The binder covers a surface of the copper chaperone PCu(A)C made of loops and neighboring strands, where prolines, methionines and aromatic rings lie among polar and charged groups. All structures and outcomes described here are computed, and none is measured in an experiment.

Target sequence: MKSIYLACALGLGAVTLAGCDQKPAEEEVAAAPLTASEGKLFLPAVSGNPGAVYFKLENPGDRAISVRKAEVEGAGSAELHDYMEYDDTEMGSIGVVTVQPGETVSFEPGGKHVMAFDLSPDLKPESVTSVTLTMAGGKTMAFDVDVLPADAER

Starting minibinder, 63 residues: QSIEILKAVKQPPGFLEVLVRDKNGEEKPAMVMKKDGKIQIEWSTLNKDEKKELKAFAKKYLQ

A model of the two together, with the target as the first chain:
């Protein structure tokens, strides 16, 4: 048979809502996100090639954070590259880039970088676009990158 | 030989962008990198034999 109803009535105990002061969980329990800086997108020299994206990621927190996906505003798709884990990866197969606590990981020429594919013709030198990273667990972060011509110094 | 290199542009450090023409006359871009003395195709739509030819070109070109 059923049962008992009316649980709370009292509990409403007007007080129950008053007791909300003990919940330290309502603020942003933000494990500190990564801090991104020095973002640049270099446009390709040969039409149809991907652009190359470089930046730095710093982990000020106390837990490792793994980056699983990158997206670039104005690109049809983007891929993470990690040459040190995959010596012969040619087509930016989905990699994982993990940033240890207190570590700064640089995406730089000859190292890790993001390839941005199918670039919009609206991406012009001296403009700004945005990169969005998706971390393990699904949290995202976004940061600006400067768009540079292919012949800019790196 | 199944590809013709139409354009090659070096980009520091160790990047090479090319435009190739395949045996069907289609022009295709590709990106090649040299790291630790190895040539890698970073991106292309070339088939296996065309990639092998591109790597041979890049090895000579980036010496």
């Amino acid at each position: 048979m059923k049962s008992i109803y009316l649980a709370c009535a009292l509990g409403l105990g007007a007080v129950t809502l008053a007791g909300c002061d003990q919940k330290p969980a309502e603020e942003e329990v933000a494990a500190a996100p990564l801090t991104a800086s020095e973002g640049k997108l270099f446009l390709p020299a040969v039409s149809g090639n991907p652009g190359a994206v470089y930046f730095k990621l710093e982990n000020p927190g106390d837990r490792a954070i793994s980056v699983r996906k990158a997206e670039v505003e104005g690109a049809g798709s983007a891929e993470l590259h990690d040459y040190m884990e995959y010596d012969d990866t040619e087509m930016g197969s989905i990699g994982v880039v993990t940033v240890q606590p207190g570590e700064t990981v640089s995406f730089e020429p000859g190292g890790k970088h993001v390839m941005a594919f199918d670039l919009s013709p609206d991406l012009k030198p001296e403009s700004v676009t945005s990169v969005t990273l998706t971390m393990a667990g699904g949290k995202t972060m976004a940061f600006d990158v400067d768009v540079l011509p292919a012949d800019a110094e790196r | 030989q199944s590809i013709e290199i139409l354009k090659a542009v070096k980009q520091p450090p160790g990047f090479l962008e090319v435009l190739v023409r395949d045996k069907n006359g289609e022009e295709k871009p590709a990106m090649v990198m040299k790291k630790d003395g190895k040539i890698q195709i970073e991106w292309s739509t070339l088939n296996k034999d065309e990639k092998k030819e591109l790597k041979a070109f890049a090895k000579k070109y980036l010496q």

Each candidate mutates the running best, initially this minibinder. Its mutations carry forward only if it becomes the new running best.

Problem. On strand 2, the binder's E17 rests against target P44, A45 and V46, hydrogen-bonding to N49 and the backbone of A45 and V46. What does E17R do?

Solution. Predicted affinity decreases. The binder cannot be placed reliably, so its new contacts are unknown. Arginine probably cannot replace glutamate as a hydrogen-bond acceptor for this loop.

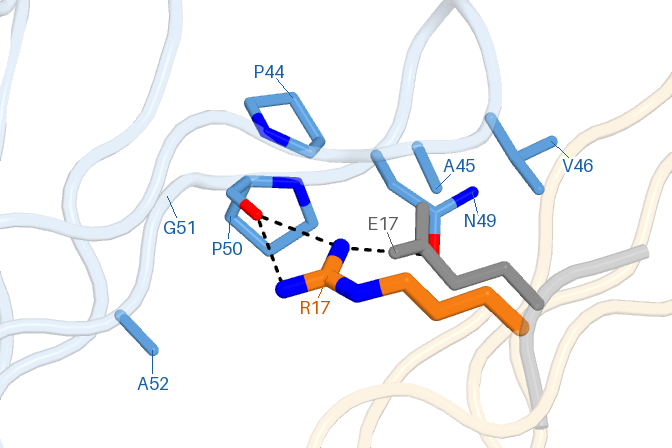
E17R, with the old side chain gray, the new one orange and target residues, including P44, A45, V46 and N49, blue. Throughout, dashed lines are the polar contacts of just the one model drawn; the discussion ignores those that don't recur across predictions.

Problem. The binder's Q40, on strand 4, touches target Y83. How does Q40F fare?

Solution. The modelled interface improves greatly, and this candidate becomes the running best. F40 lies against target Y83, T89 and E90, and the backbone of binder I39 gains a hydrogen bond to T89, although some contacts with target P109 and G110 disappear. The ring likely offers a broader packing surface that settles strand 4 against the target.

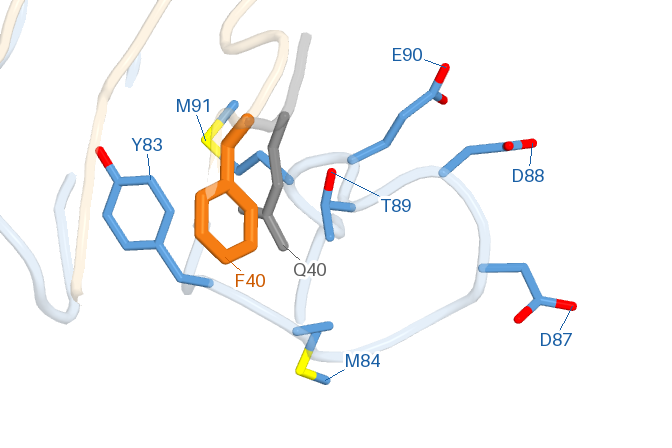
Q40F beside target Y83, T89, E90 and M91.

Problem. On strand 3, binder A30 hydrogen-bonds through its backbone to target N49. What follows from A30Y?

Solution. The predicted effect is negative. The backbone bond survives, but binder W43 loses contact with N49, suggesting that added bulk disturbs the local fit.

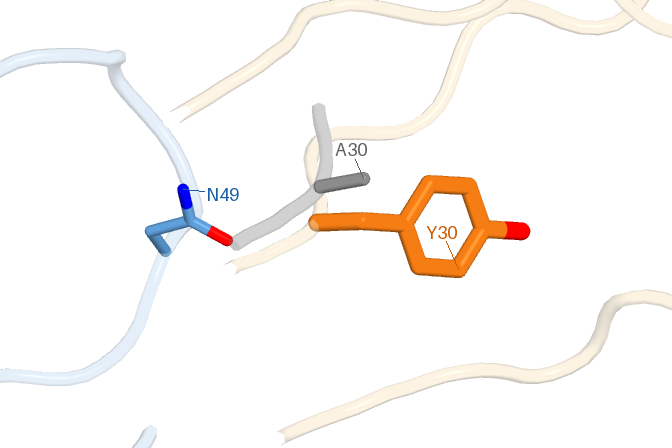
A30Y beside target N49.

Problem. K35R/E42F changes binder K35 on strand 3, which touches target Y83 and G110, and E42 on strand 4, which hydrogen-bonds to target Y83 and H113 and lies against Y83 and M91. What happens?

Solution. Predicted affinity decreases sharply. R35 keeps its neighbors and adds a bond to the G110 backbone. F42 meets target M91, H113 and M115 without the glutamate's hydrogen bonds, and binder I39 loses its bond to target T89. Lost polar contacts may be responsible, though neither mutation is tested alone.

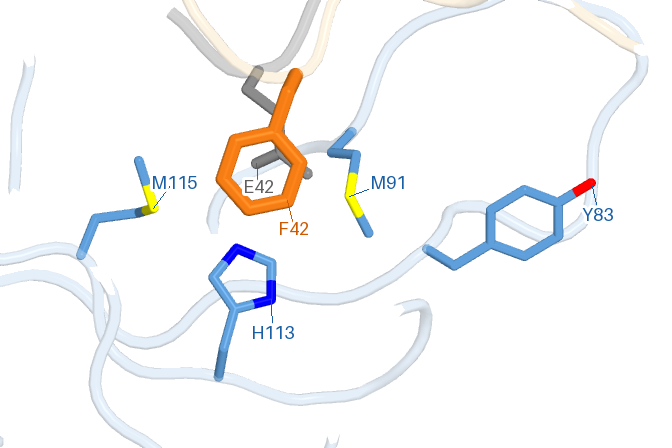
E42F among target Y83, M91, H113 and M115.

Problem. Binder V9, on strand 1, sits against target A45. What is the effect of V9I?

Solution. The mutation is predicted to be harmless but no real help, so V9 stays. Isoleucine also touches A45, and its extra carbon apparently finds nothing useful to cover.

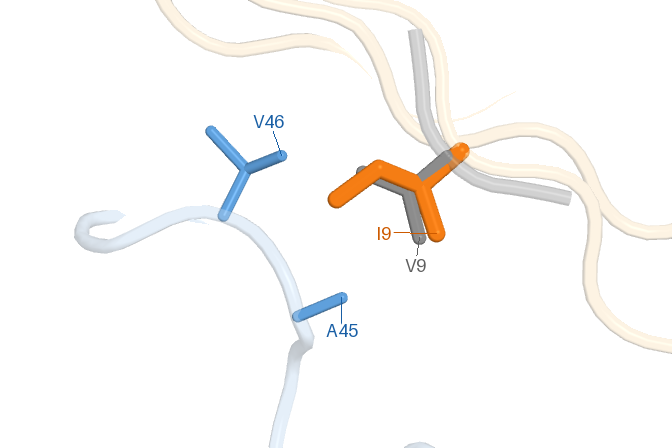
V9I near target A45 and V46.

Problem. E42K reverses the charge of the binder glutamate that bonds to target Y83 and H113 and touches M91. How does the interface respond?

Solution. The modelled interface deteriorates, despite added contacts elsewhere. K42 bonds to H113 and lies along target M91, H113 and M115, but leaves Y83. As with phenylalanine, packing seems a poor substitute for a carboxylate linking Y83 and H113.

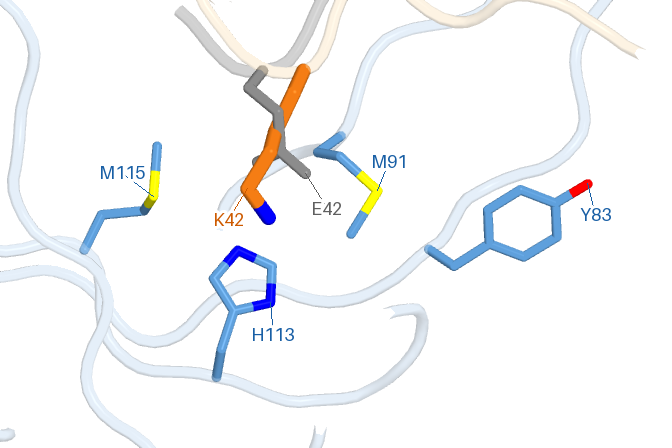
E42K among target Y83, M91, H113 and M115.

Problem. A30K puts a long, charged side chain where the binder's backbone bonds to target N49. What results?

Solution. The mutation is computed to be strongly unfavorable. K30 makes no lasting target contact and, although new contacts form elsewhere, binder W43 leaves target N49 and binder E42 leaves target Y83. Together with A30Y, this suggests that a small residue here helps the binder sit closely.

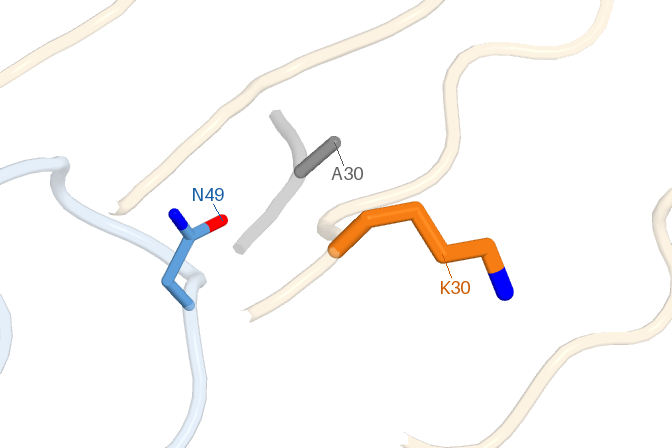
A30K beside target N49.

Problem. The binder's W43, on strand 4, lies against target N49, P50 and F117. What does W43Y change?

Solution. Predicted affinity increases, and Y43 joins the running best. It touches the same residues, so the contacts do not explain the gain. The smaller ring may simply fit more comfortably.

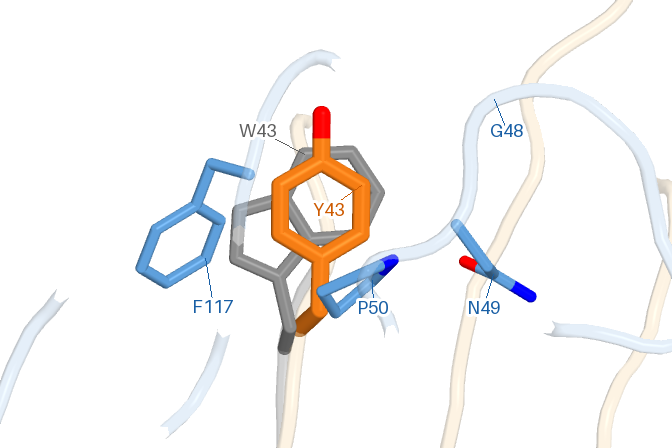
W43Y with target G48, N49, P50 and F117.

Problem. E17I places a hydrophobic residue where the binder's glutamate covers target P44 through V46 and bonds to that loop's backbone and N49. How does it fare?

Solution. The predicted effect is strongly negative. I17 touches only V46, and binder Q11 loses its hydrogen bond to target R154. The likely cost is that isoleucine's side chain cannot satisfy the loop's polar groups.

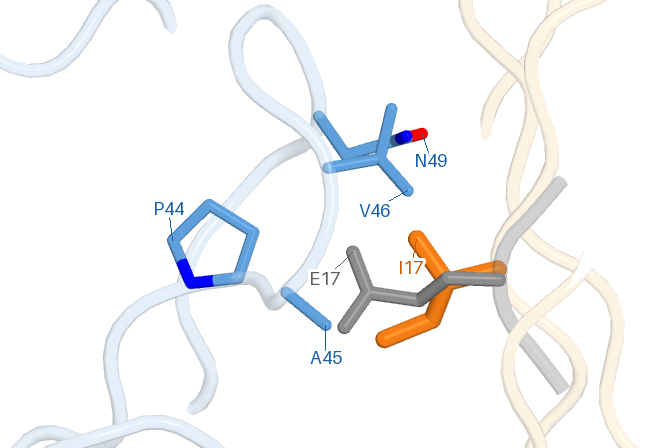
E17I with target P44, A45, V46 and N49.

Problem. E17T/E42R replaces the binder glutamate bonded to target A45, V46 and N49, and the one bonded to target Y83 and H113. What do these polar replacements do?

Solution. The modelled interface deteriorates badly. T17 touches V46 and N49 without hydrogen bonds, while R42 bonds to target Y54 and rests on M91, H113 and M115. Threonine may be too short and arginine unsuited to the old partners, but their effects cannot be separated.

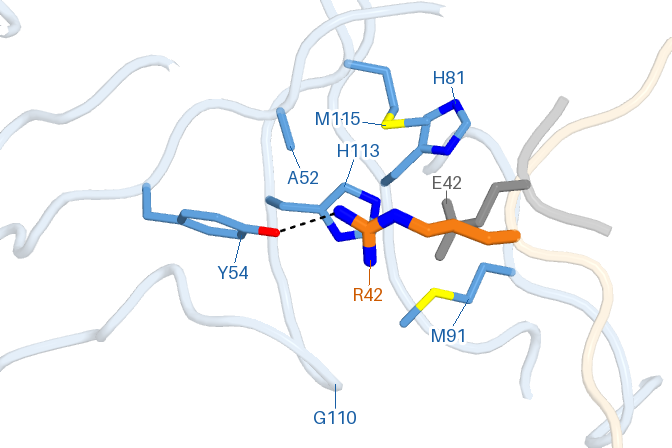
E42R among target Y54, M91, H113 and M115.

Problem. Binder E17 holds the target loop around A45, and binder F40 now touches target Y83, T89 and M91. What comes of E17K/F40I?

Solution. The pair is predicted to be very harmful. No dependable bound arrangement emerges, leaving no contacts to interpret. Losing the carboxylate plausibly hurts again, and losing the ring may add to it.

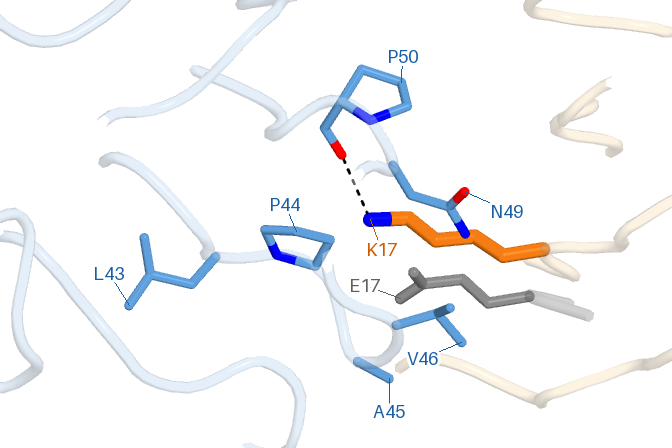
E17K near target P44, A45, V46 and N49.

Problem. E42K/Y43K alters neighbors on binder strand 4: E42 bonds to target Y83 and H113, while Y43 covers target N49, P50 and F117. What is the outcome?

Solution. Predicted affinity decreases steeply. K42 bonds to target H81 and touches M91 and M115, K43 finds no stable partner, and binder F40 leaves target Y83 and T89. E42K alone has a milder effect in an earlier design, so removing the aromatic ring probably contributes.

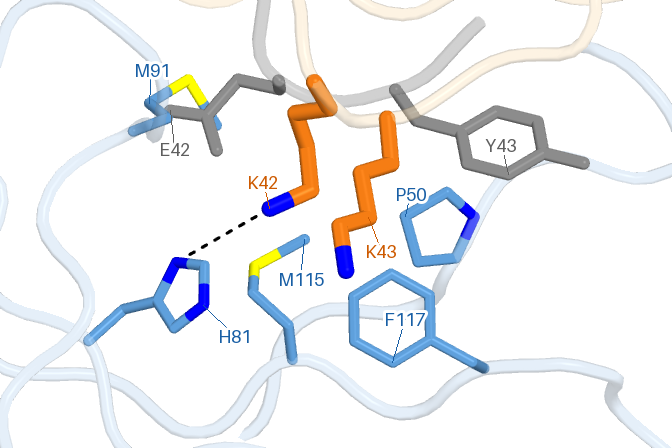
E42K/Y43K, with the old binder overlaid on the new pose, near target P50, H81, M91, M115 and F117.

Problem. Binder Q11, on strand 1, touches target A150 and hydrogen-bonds to R154, while binder P13, in the following loop, touches target P109. How does Q11L/P13K fare?

Solution. The pair is computed to be favorable, and both mutations enter the running best. L11 nestles against target A45, A150 and D151. K13 touches P109 and R154, forms a salt bridge with target E153 and bonds to the R154 backbone. Better packing and charge pairing at the target's C-terminal tail could both contribute.

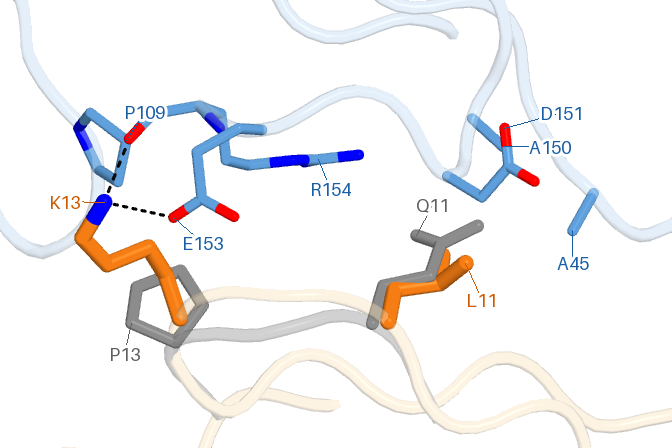
Q11L/P13K with target A45, P109, A150, D151, E153 and R154.

Problem. Binder K13 engages target P109, E153 and R154, and binder F40 meets target Y83, T89 and E90. What does K13N/F40Q do?

Solution. The predicted effect is negative. N13 touches only R154, without the salt bridge or backbone bond, and Q40 touches only Y83. Undoing the helpful Q40F likely matters, though the share due to K13N is unknown.

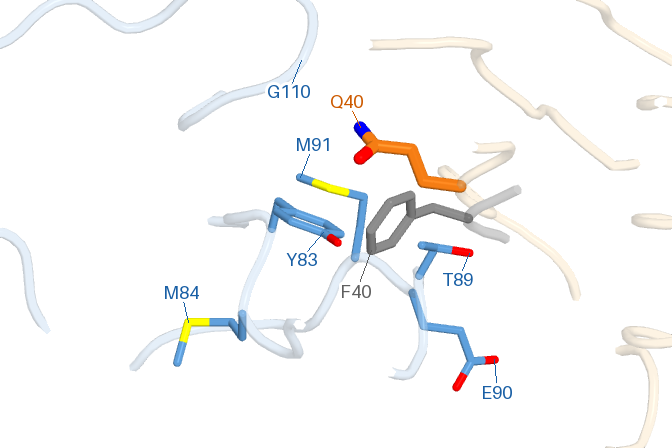
F40Q beside target Y83, T89, E90 and M91.

Problem. On strand 4, binder K38 lies against target E85 and forms a salt bridge with it. What happens with K38T?

Solution. Predicted affinity is essentially unchanged, and the running best keeps K38. T38 touches target T89 instead, while binder K55 loses its bond to the T89 backbone. The salt bridge seems dispensable, perhaps because water competes for both charges.

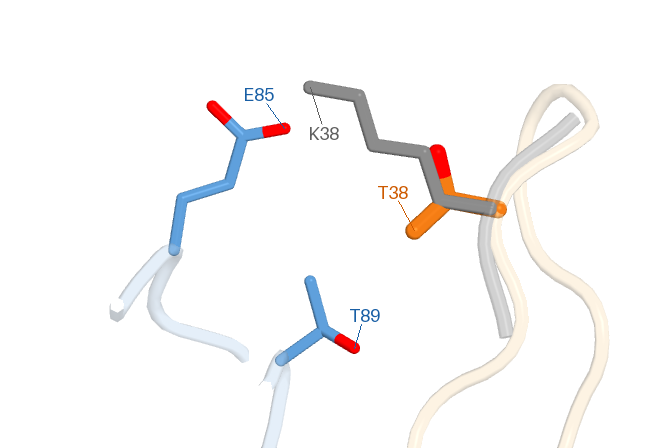
K38T near target E85 and T89.

Problem. K13R/E17H changes the binder lysine that engages target P109, E153 and R154, and the glutamate bonded to target A45, V46 and N49. How does this candidate compare?

Solution. It is predicted to be harmful. R13 keeps R154 but loses P109 and the salt bridge. H17 still covers target P44 through V46, yet bonds only to the A45 backbone, and binder E42 loses its bond to target H113. The thinner polar network is a likely cause, with neither mutation singled out.

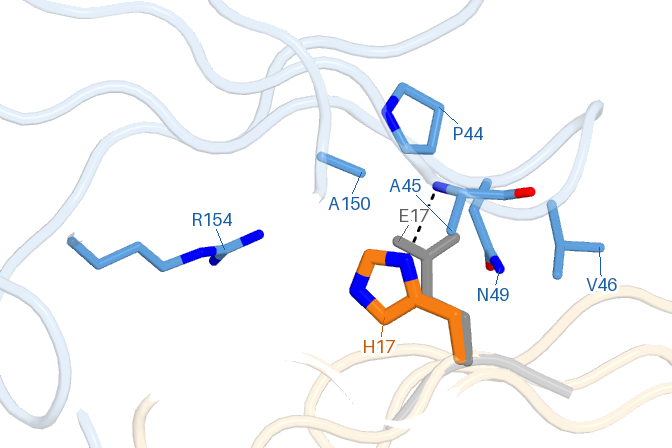
E17H with target P44, A45, V46 and N49.

The best design overall carries Q11L/P13K/Q40F/W43Y. Its interface is modelled with confidence and is computed to be far more favorable than the starting one.

Final sequence: QSIEILKAVKLPKGFLEVLVRDKNGEEKPAMVMKKDGKIFIEYSTLNKDEKKELKAFAKKYLQ

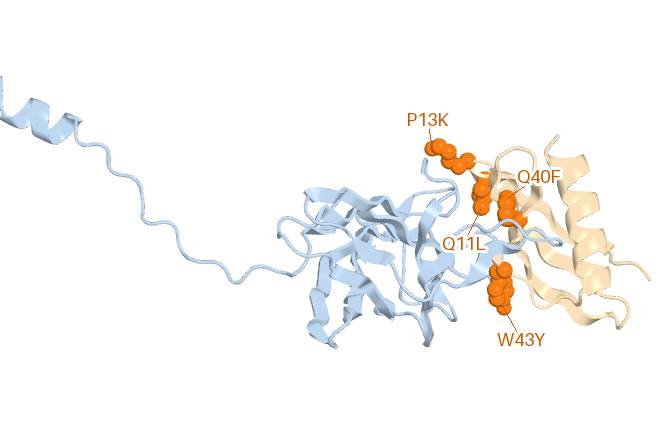
The final complex, with the target pale blue, the binder pale orange and side chains that differ from the start as orange spheres.

The predictions favor a binder that combines glutamate hydrogen bonds with aromatic packing. Binder E17 suits the target's A45 and V46 backbone and N49, while binder E42 links target Y83 and H113. Phenylalanine is favored at binder position 40, against target Y83, T89 and E90, and tyrosine at 43, against target N49, P50 and F117. As a pair, hydrophobic L11 and positive K13 suit the target's tail. Binder position 30 appears best kept small, whereas 9 tolerates isoleucine and 38 threonine. The predictions argue against replacing either glutamate, whether with a positive or a hydrophobic side chain, and against enlarging A30 or giving up the rings at 40 and 43.